# Side-chain replacements in a minibinder against a Shewanella DUF4844 protein

The starting design was a helical minibinder of 92 residues, modelled against a DUF4844 domain-containing protein from Shewanella.

Target sequence, possibly one domain of the protein: MHLRYLWFVVLMYLLTSCSFGEEQVLKMNDQVVTKLEVLLAEKKFIEDPVIMYPGAPDDATRISAEVIVNDLTSRILLGIVENPTKDFVLSQFKLTIGQFGSFDSEDADRALRYMERIMDILGIKSSDDLFNEWRYGFEPAENTNKSLN

Starting binder: MSEALREILEEIEELGEEVRELYAEAEALRESGESDEEAKARIRARGHAFRDRVFALARRASSDPELRPHFIFLLSQLIEIMTLIREVGDEV

Predicted starting complex, target first:
Amino acid sequence: MHLRYLWFVVLMYLLTSCSFGEEQVLKMNDQVVTKLEVLLAEKKFIEDPVIMYPGAPDDATRISAEVIVNDLTSRILLGIVENPTKDFVLSQFKLTIGQFGSFDSEDADRALRYMERIMDILGIKSSDDLFNEWRYGFEPAENTNKSLN
Amino acid sequence: MSEALREILEEIEELGEEVRELYAEAEALRESGESDEEAKARIRARGHAFRDRVFALARRASSDPELRPHFIFLLSQLIEIMTLIREVGDEV
Repeated sequence: MHLRYLWFVVLMYLLTSCSFGEEQVLKMNDQVVTKLEVLLAEKKFIEDPVIMYPGAPDDATRISAEVIVNDLTSRILLGIVENPTKDFVLSQFKLTIGQFGSFDSEDADRALRYMERIMDILGIKSSDDLFNEWRYGFEPAENTNKSLN
Repeated sequence: MSEALREILEEIEELGEEVRELYAEAEALRESGESDEEAKARIRARGHAFRDRVFALARRASSDPELRPHFIFLLSQLIEIMTLIREVGDEV
């Protein structure tokens, strides 16, 4: 009797888990395109007192960081034509986050704020921990090994 | 008009023509009713190569100082080509 209920619960959980991976379809409209174009046109990585960002340390670094974010934004604009999904956008963020590994933490965090703005424009509510994992969780297994060993 | 702008506009026009030709091939294959998986694979591979070309042109437009003032216009042309590439994939 209890095993039959457990099988129903497991089956319902598995059905829920299968639908849990359903892709979110994004809206591509004139307002989205216009807002992304506004982002593309902005001079990036300059001082921003509202968010306490001091700007990139020199103009060469600023331009390098700006090109990375502009390339990301254009890849998203082009790619959502073919694949208008949250998973696609997050995959492009993951690639771009890696390009900021050699930058100062303030510049990398500024880049994440540009990505958050892209999420807001596209109606994406969560990065599914992508930004937190990048900031804090790059070496949790290494730390665990050091502690246990 | 700068030489860089003329060159990229010519490349975009040529790419658009090639994609329209590929679309006609995909449409003809679909209308034939043949189950030719090798032909479908060739068309898909060509579409992916055109998609890679679109991304390369967009990257050039965003990074070249002579092209950057025209980037939004150039990107709008590339979005139209990307839309047609998606339609090629839908045909096969």

The binder lay against a helical surface. From its second helix, R51 formed a salt bridge with target E82, V54 touched target L78, and F55 met target R75 and L78. From its third, F71, I72, L75 and M82 covered target E37, L40, S74, L77, L78 and V81, while R86 lay beside target E82 and hydrogen-bonded to the backbone of target V81.

All structures and outcomes here were computed, and none was measured. Each round modified the incumbent, the best design up to that point, and was compared with it.

## Round 1: L78Y

L78Y was predicted to be very harmful. Binder L78, on the third helix, had only grazed the target's own L78, and the variant could not be placed reliably. Tyrosine may have been too bulky or polar for this partly sheltered position.

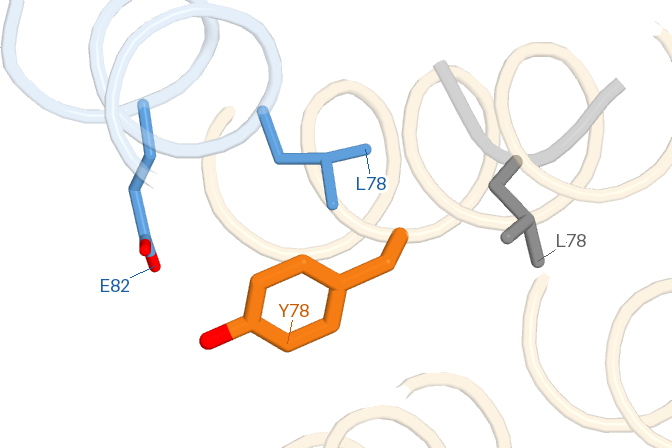
L78Y overlaid on the earlier pose near target L78 and E82, with the old side chain gray, the new one orange and target residues blue. Each close-up shows one of several predicted models, with close polar atoms joined by dashes; a bond that most other predictions lack is treated as absent in the text.

## Round 2: F55L

Predicted affinity was lower with F55L. The binder's ring had rested against target R75 and L78, and with leucine the binding position became uncertain. A smaller hydrophobic group probably could not replace that broad aromatic face.

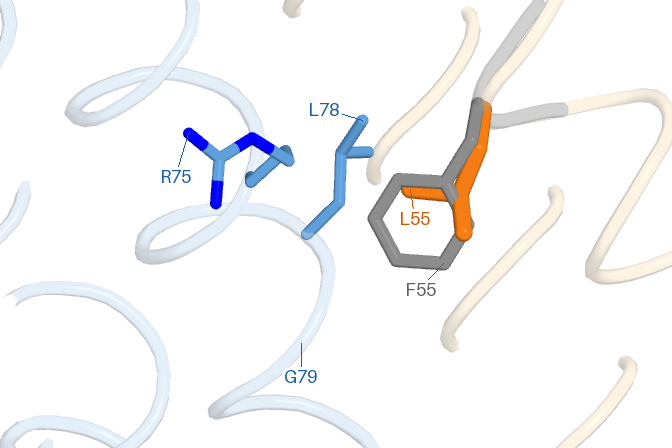
F55L with target R75, L78 and G79.

## Round 3: I79A

I79A underperformed in silico. Binder I79, on the third helix, had lightly brushed target L78 and V81. The variant gave no dependable complex, but alanine presumably left this nonpolar patch uncovered.

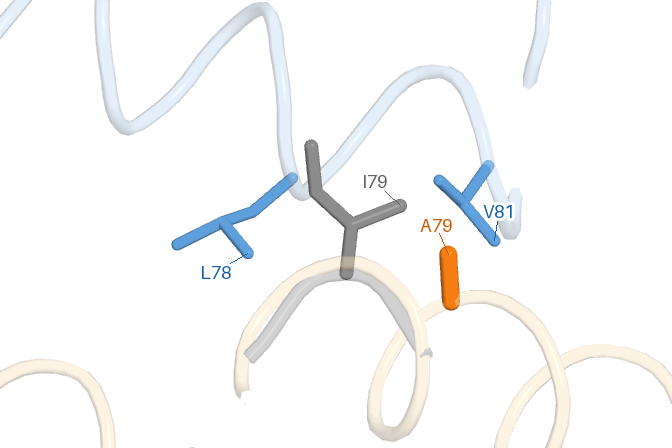
I79A overlaid on the earlier pose near target L78 and V81.

## Round 4: R59M

The modelled interface deteriorated sharply with R59M. Binder R59, on the second helix, had only just reached target D71, and the variant's placement was unresolved. So faint a contact hardly explains the loss, though methionine may suit these polar surroundings poorly.

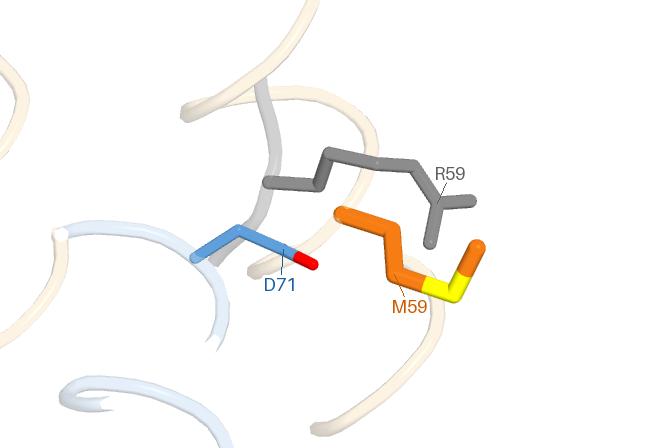
R59M with target D71.

## Round 5: L75Q

L75Q greatly lowered predicted affinity. Binder L75 had nestled against target S74, L77 and L78, and no trustworthy arrangement emerged with glutamine. Burying an amide among leucines would probably cost hydrogen bonds to water without replacing them.

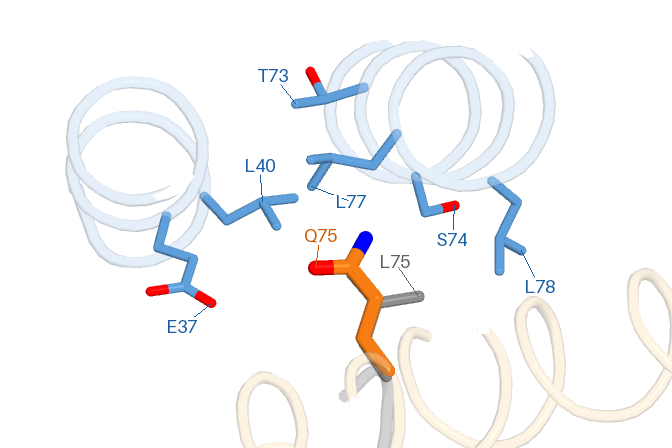
L75Q overlaid on the earlier pose near target L40, S74, L77 and L78.

## Round 6: R51H, I79R and R86H

Together, R51H, I79R and R86H were predicted to be harmful. They removed the binder arginines that engaged target V81 and E82 and introduced a charge beside target L78. The new contacts were uncertain, and no single replacement could be blamed.

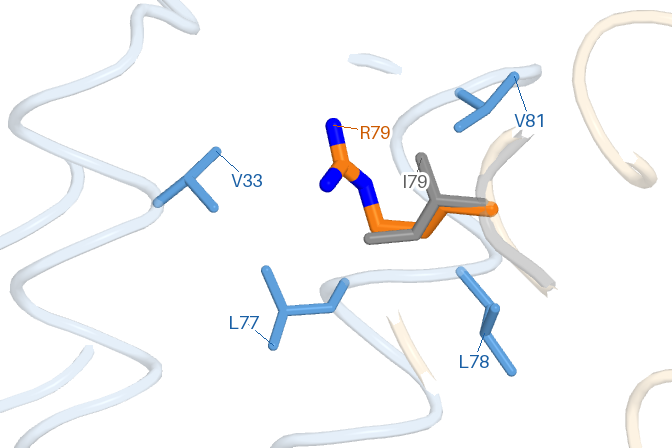
I79R with target V33, L77, L78 and V81.

## Round 7: I79S

I79S underperformed badly in silico. The binder's light touch on target L78 and V81 gave way to an ill-defined complex. Serine is both short and polar, which may be why it fared even worse than alanine.

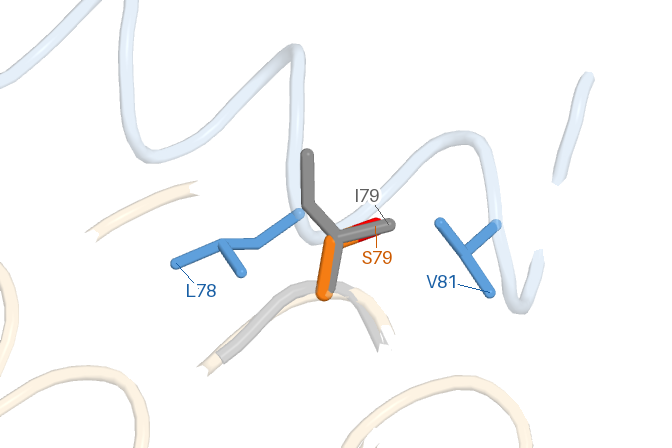
I79S overlaid on the earlier pose near target L78 and V81.

## Round 8: F55I, R59D and R86K

Predicted affinity fell steeply with F55I, R59D and R86K combined. The binder lost its ring beside target L78, gained an acid near target D71, and exchanged the arginine at target V81 for lysine. Without a reliable placement or separate tests, their effects could not be untangled.

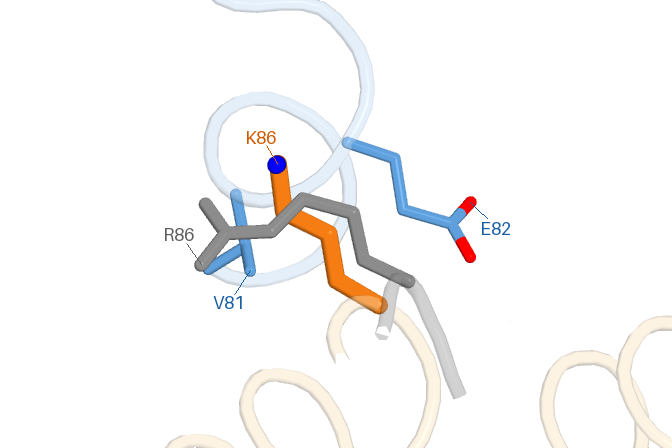
R86K with target V81 and E82.

## Round 9: R51F

R51F was predicted to do substantial harm, and left the binding position in doubt. Phenylalanine could not reproduce binder R51's salt bridge with target E82, suggesting that this charge pair helped anchor the complex. The starting design remained the incumbent.

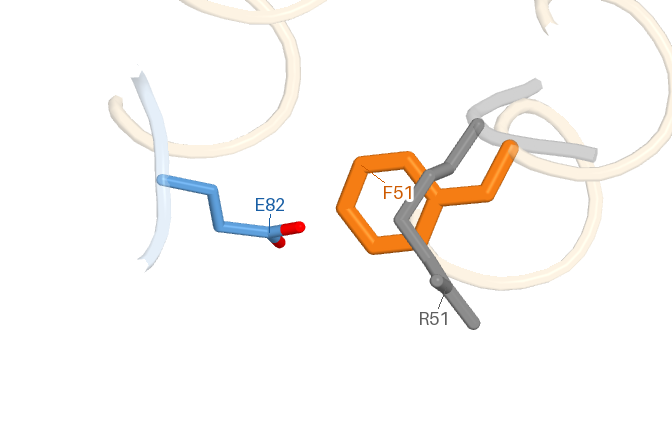
R51F overlaid on the earlier pose near target E82.

## Round 10: S76K

The modelled interface improved greatly with S76K. Binder S76, on the third helix, had made no lasting target contact, whereas lysine formed a salt bridge with target E37. Its length and positive charge seemingly suited that acid. This variant became the incumbent.

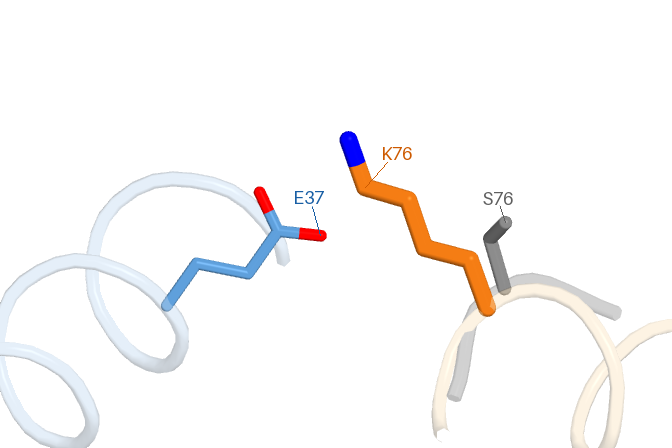
S76K with target E37.

## Round 11: S62R

With S62R, predicted affinity was far lower. Binder S62, on the second helix, had skimmed target V67 and D71, and the arginine variant found no convincing placement. Despite the nearby acid, there may have been too little room for it.

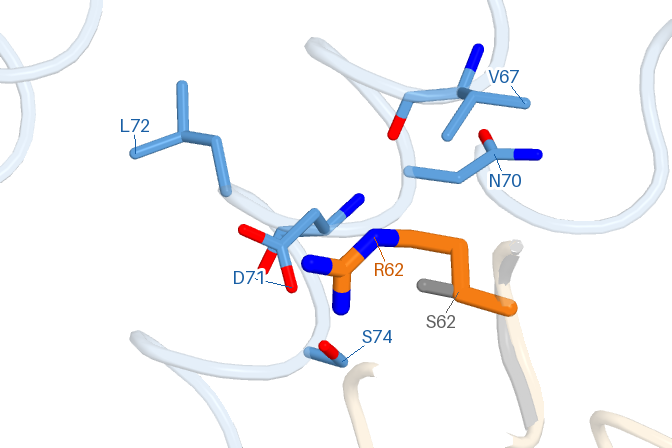
S62R overlaid on the earlier pose near target V67, N70, D71 and S74.

## Round 12: R59N

R59N was predicted to be harmless but no real help, and was not kept. In the incumbent, binder R59 sat close to the like-charged target R75; asparagine instead hydrogen-bonded to target D71. Considering methionine's result on the earlier design, polarity may matter more here than charge.

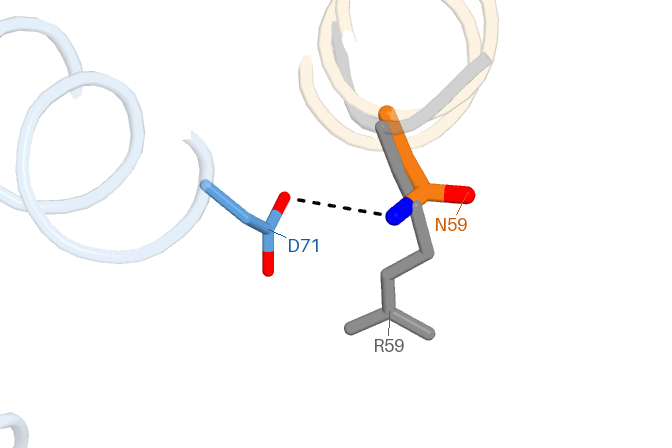
R59N with target D71.

## Round 13: I79L

I79L outperformed the incumbent in silico and took its place. Isoleucine had leaned on target L78, while leucine reached both L77 and L78, and binder F55 gained contact with target G79. Leucine's branching, farther from the backbone, apparently fitted this hydrophobic patch better.

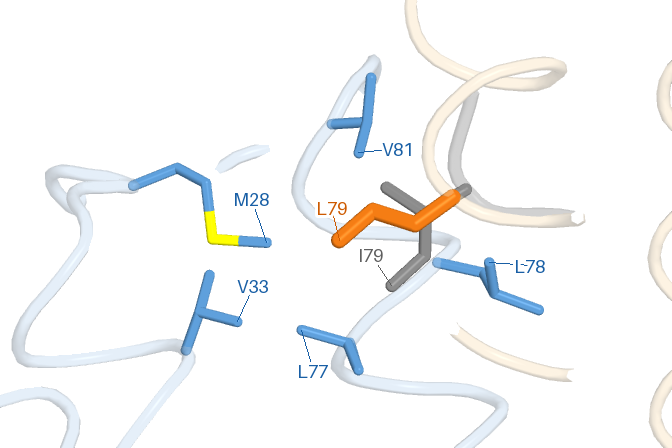
I79L with target V33, L77, L78 and V81.

## Round 14: R30E, I72V and L75I

The combination of R30E, I72V and L75I was predicted to be helpful and was carried forward. Binder position 30, on the first helix, had no persistent target contact before or after. Binder V72 kept target L40 and A41 but let go of E37, and binder I75 traded target L77 and L78 for L40 while retaining S74.

Binder K76 lost its salt bridge but still lay against target E37. A closer fit around target L40 may have compensated, although no replacement could be credited individually.

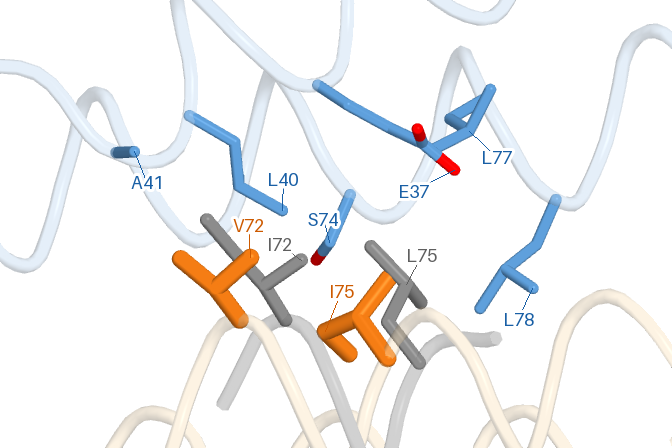
L75I and I72V with target E37, L40, A41, S74, L77 and L78.

## Round 15: K76H

K76H left predicted affinity essentially unchanged, so lysine stayed. Histidine preserved the contact with target E37 and added a hydrogen bond to it, while binder L79 gained contact with target V33. Reaching E37 with a polar group seemed sufficient, even without a salt bridge.

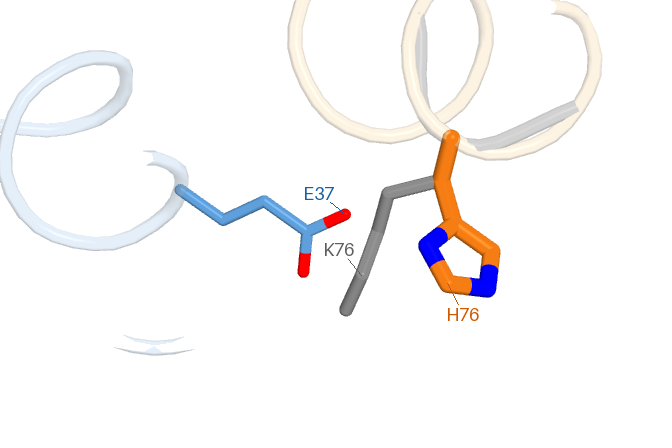
K76H with target E37, the earlier binder overlaid on the new pose.

## Round 16: F55N

F55N caused a large deterioration in the modelled interface. Binder F55 had covered target L78 and G79, whereas asparagine held no consistent contact. As with leucine, the likely problem was losing the ring, which can lie close over a glycine.

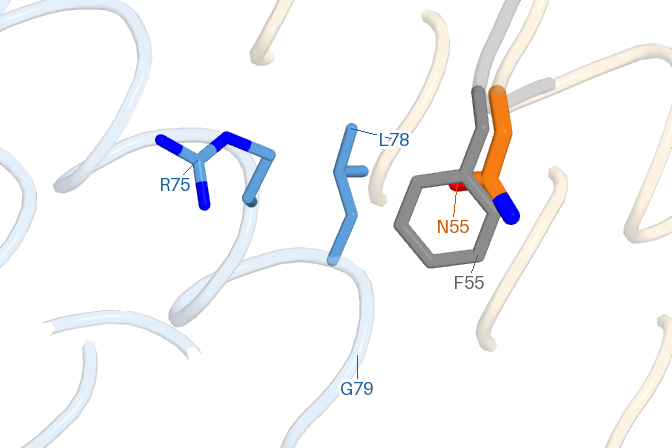
F55N with target R75, L78 and G79.

## Round 17: L78Q

L78Q fell far short of the incumbent in silico, with no dependable placement. Binder L78's marginal contact with target L78 does little to explain this. Since tyrosine also fared badly, the leucine may support the binder's own helix packing.

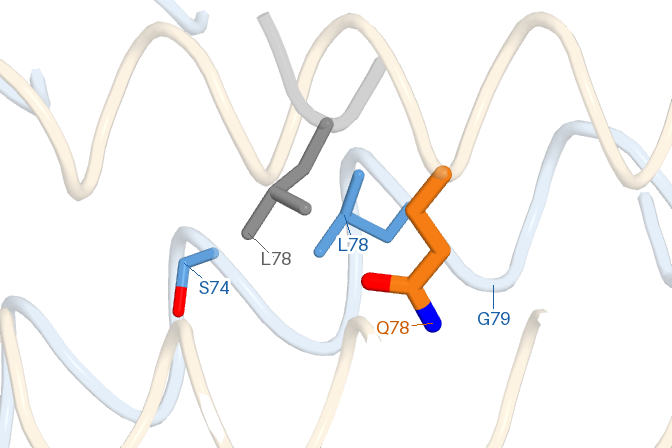
L78Q overlaid on the earlier pose near target S74, L78 and G79.

## Round 18: M82K

Predicted affinity was much lower with M82K. Binder M82 had rested on target L78 and V81. Lysine still touched target L78, hydrogen-bonded to its backbone and formed a salt bridge with target E82, but it left V81, and binder F55 lost target G79. The new polar bonds apparently could not repay the lost hydrophobic cover.

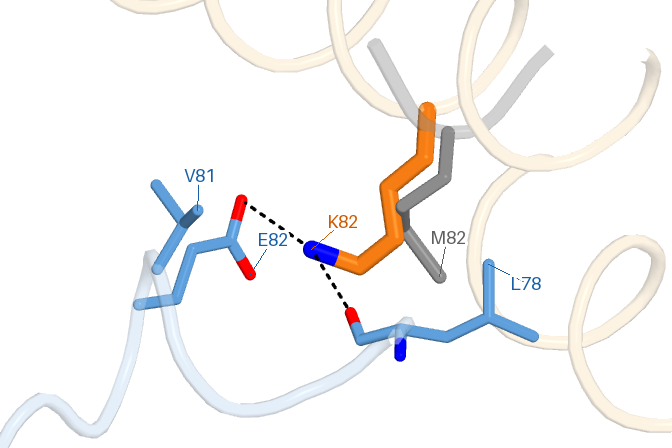
M82K with target L78, V81 and E82.

## The resulting design

The best design overall came from round 14 and carried R30E, I72V, L75I, S76K and I79L. It far outperformed the start in silico, and its interface was predicted with confidence.

Final binder: MSEALREILEEIEELGEEVRELYAEAEALEESGESDEEAKARIRARGHAFRDRVFALARRASSDPELRPHFVFLIKQLLEIMTLIREVGDEV

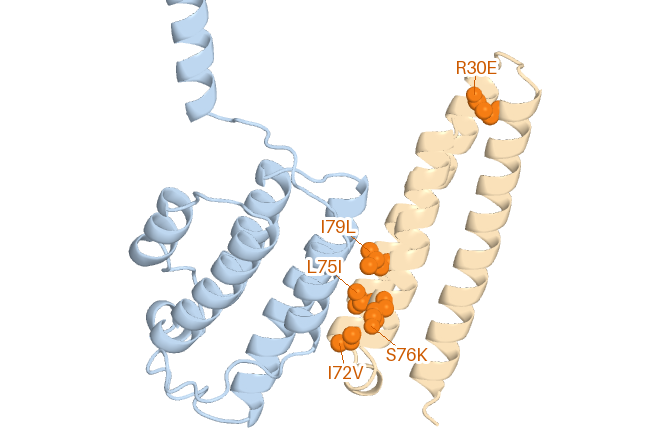
The final complex, with the target pale blue, the binder pale orange and side chains that differ from the start as orange spheres.

## What this target wants from a binder

The predictions favored a hydrophobic center over target L77, L78, G79 and V81, supplied by binder V54, F55, L79 and M82. Position 55 preferred its aromatic ring, 79 preferred leucine, and 82 preferred methionine to lysine. Next to this, binder F71, V72 and I75 gave nonpolar cover to the region of target L40, A41 and S74.

At the rim, the models favored polar partners for the target's acids: arginine at binder 51 for E82, lysine or histidine at 76 for E37, and a small serine at 62, which ultimately hydrogen-bonded to D71. Binder 59 accepted arginine or asparagine. Binder R86 remained against target V81 and E82 but was never replaced alone.

The predictions argued against polar or undersized residues in the hydrophobic center, glutamine at binder 75, nonpolar replacements at 51 and 59, and arginine at 62. They also favored keeping binder L78 despite its faint contact, and showed that an added salt bridge need not be worth the packing it displaces.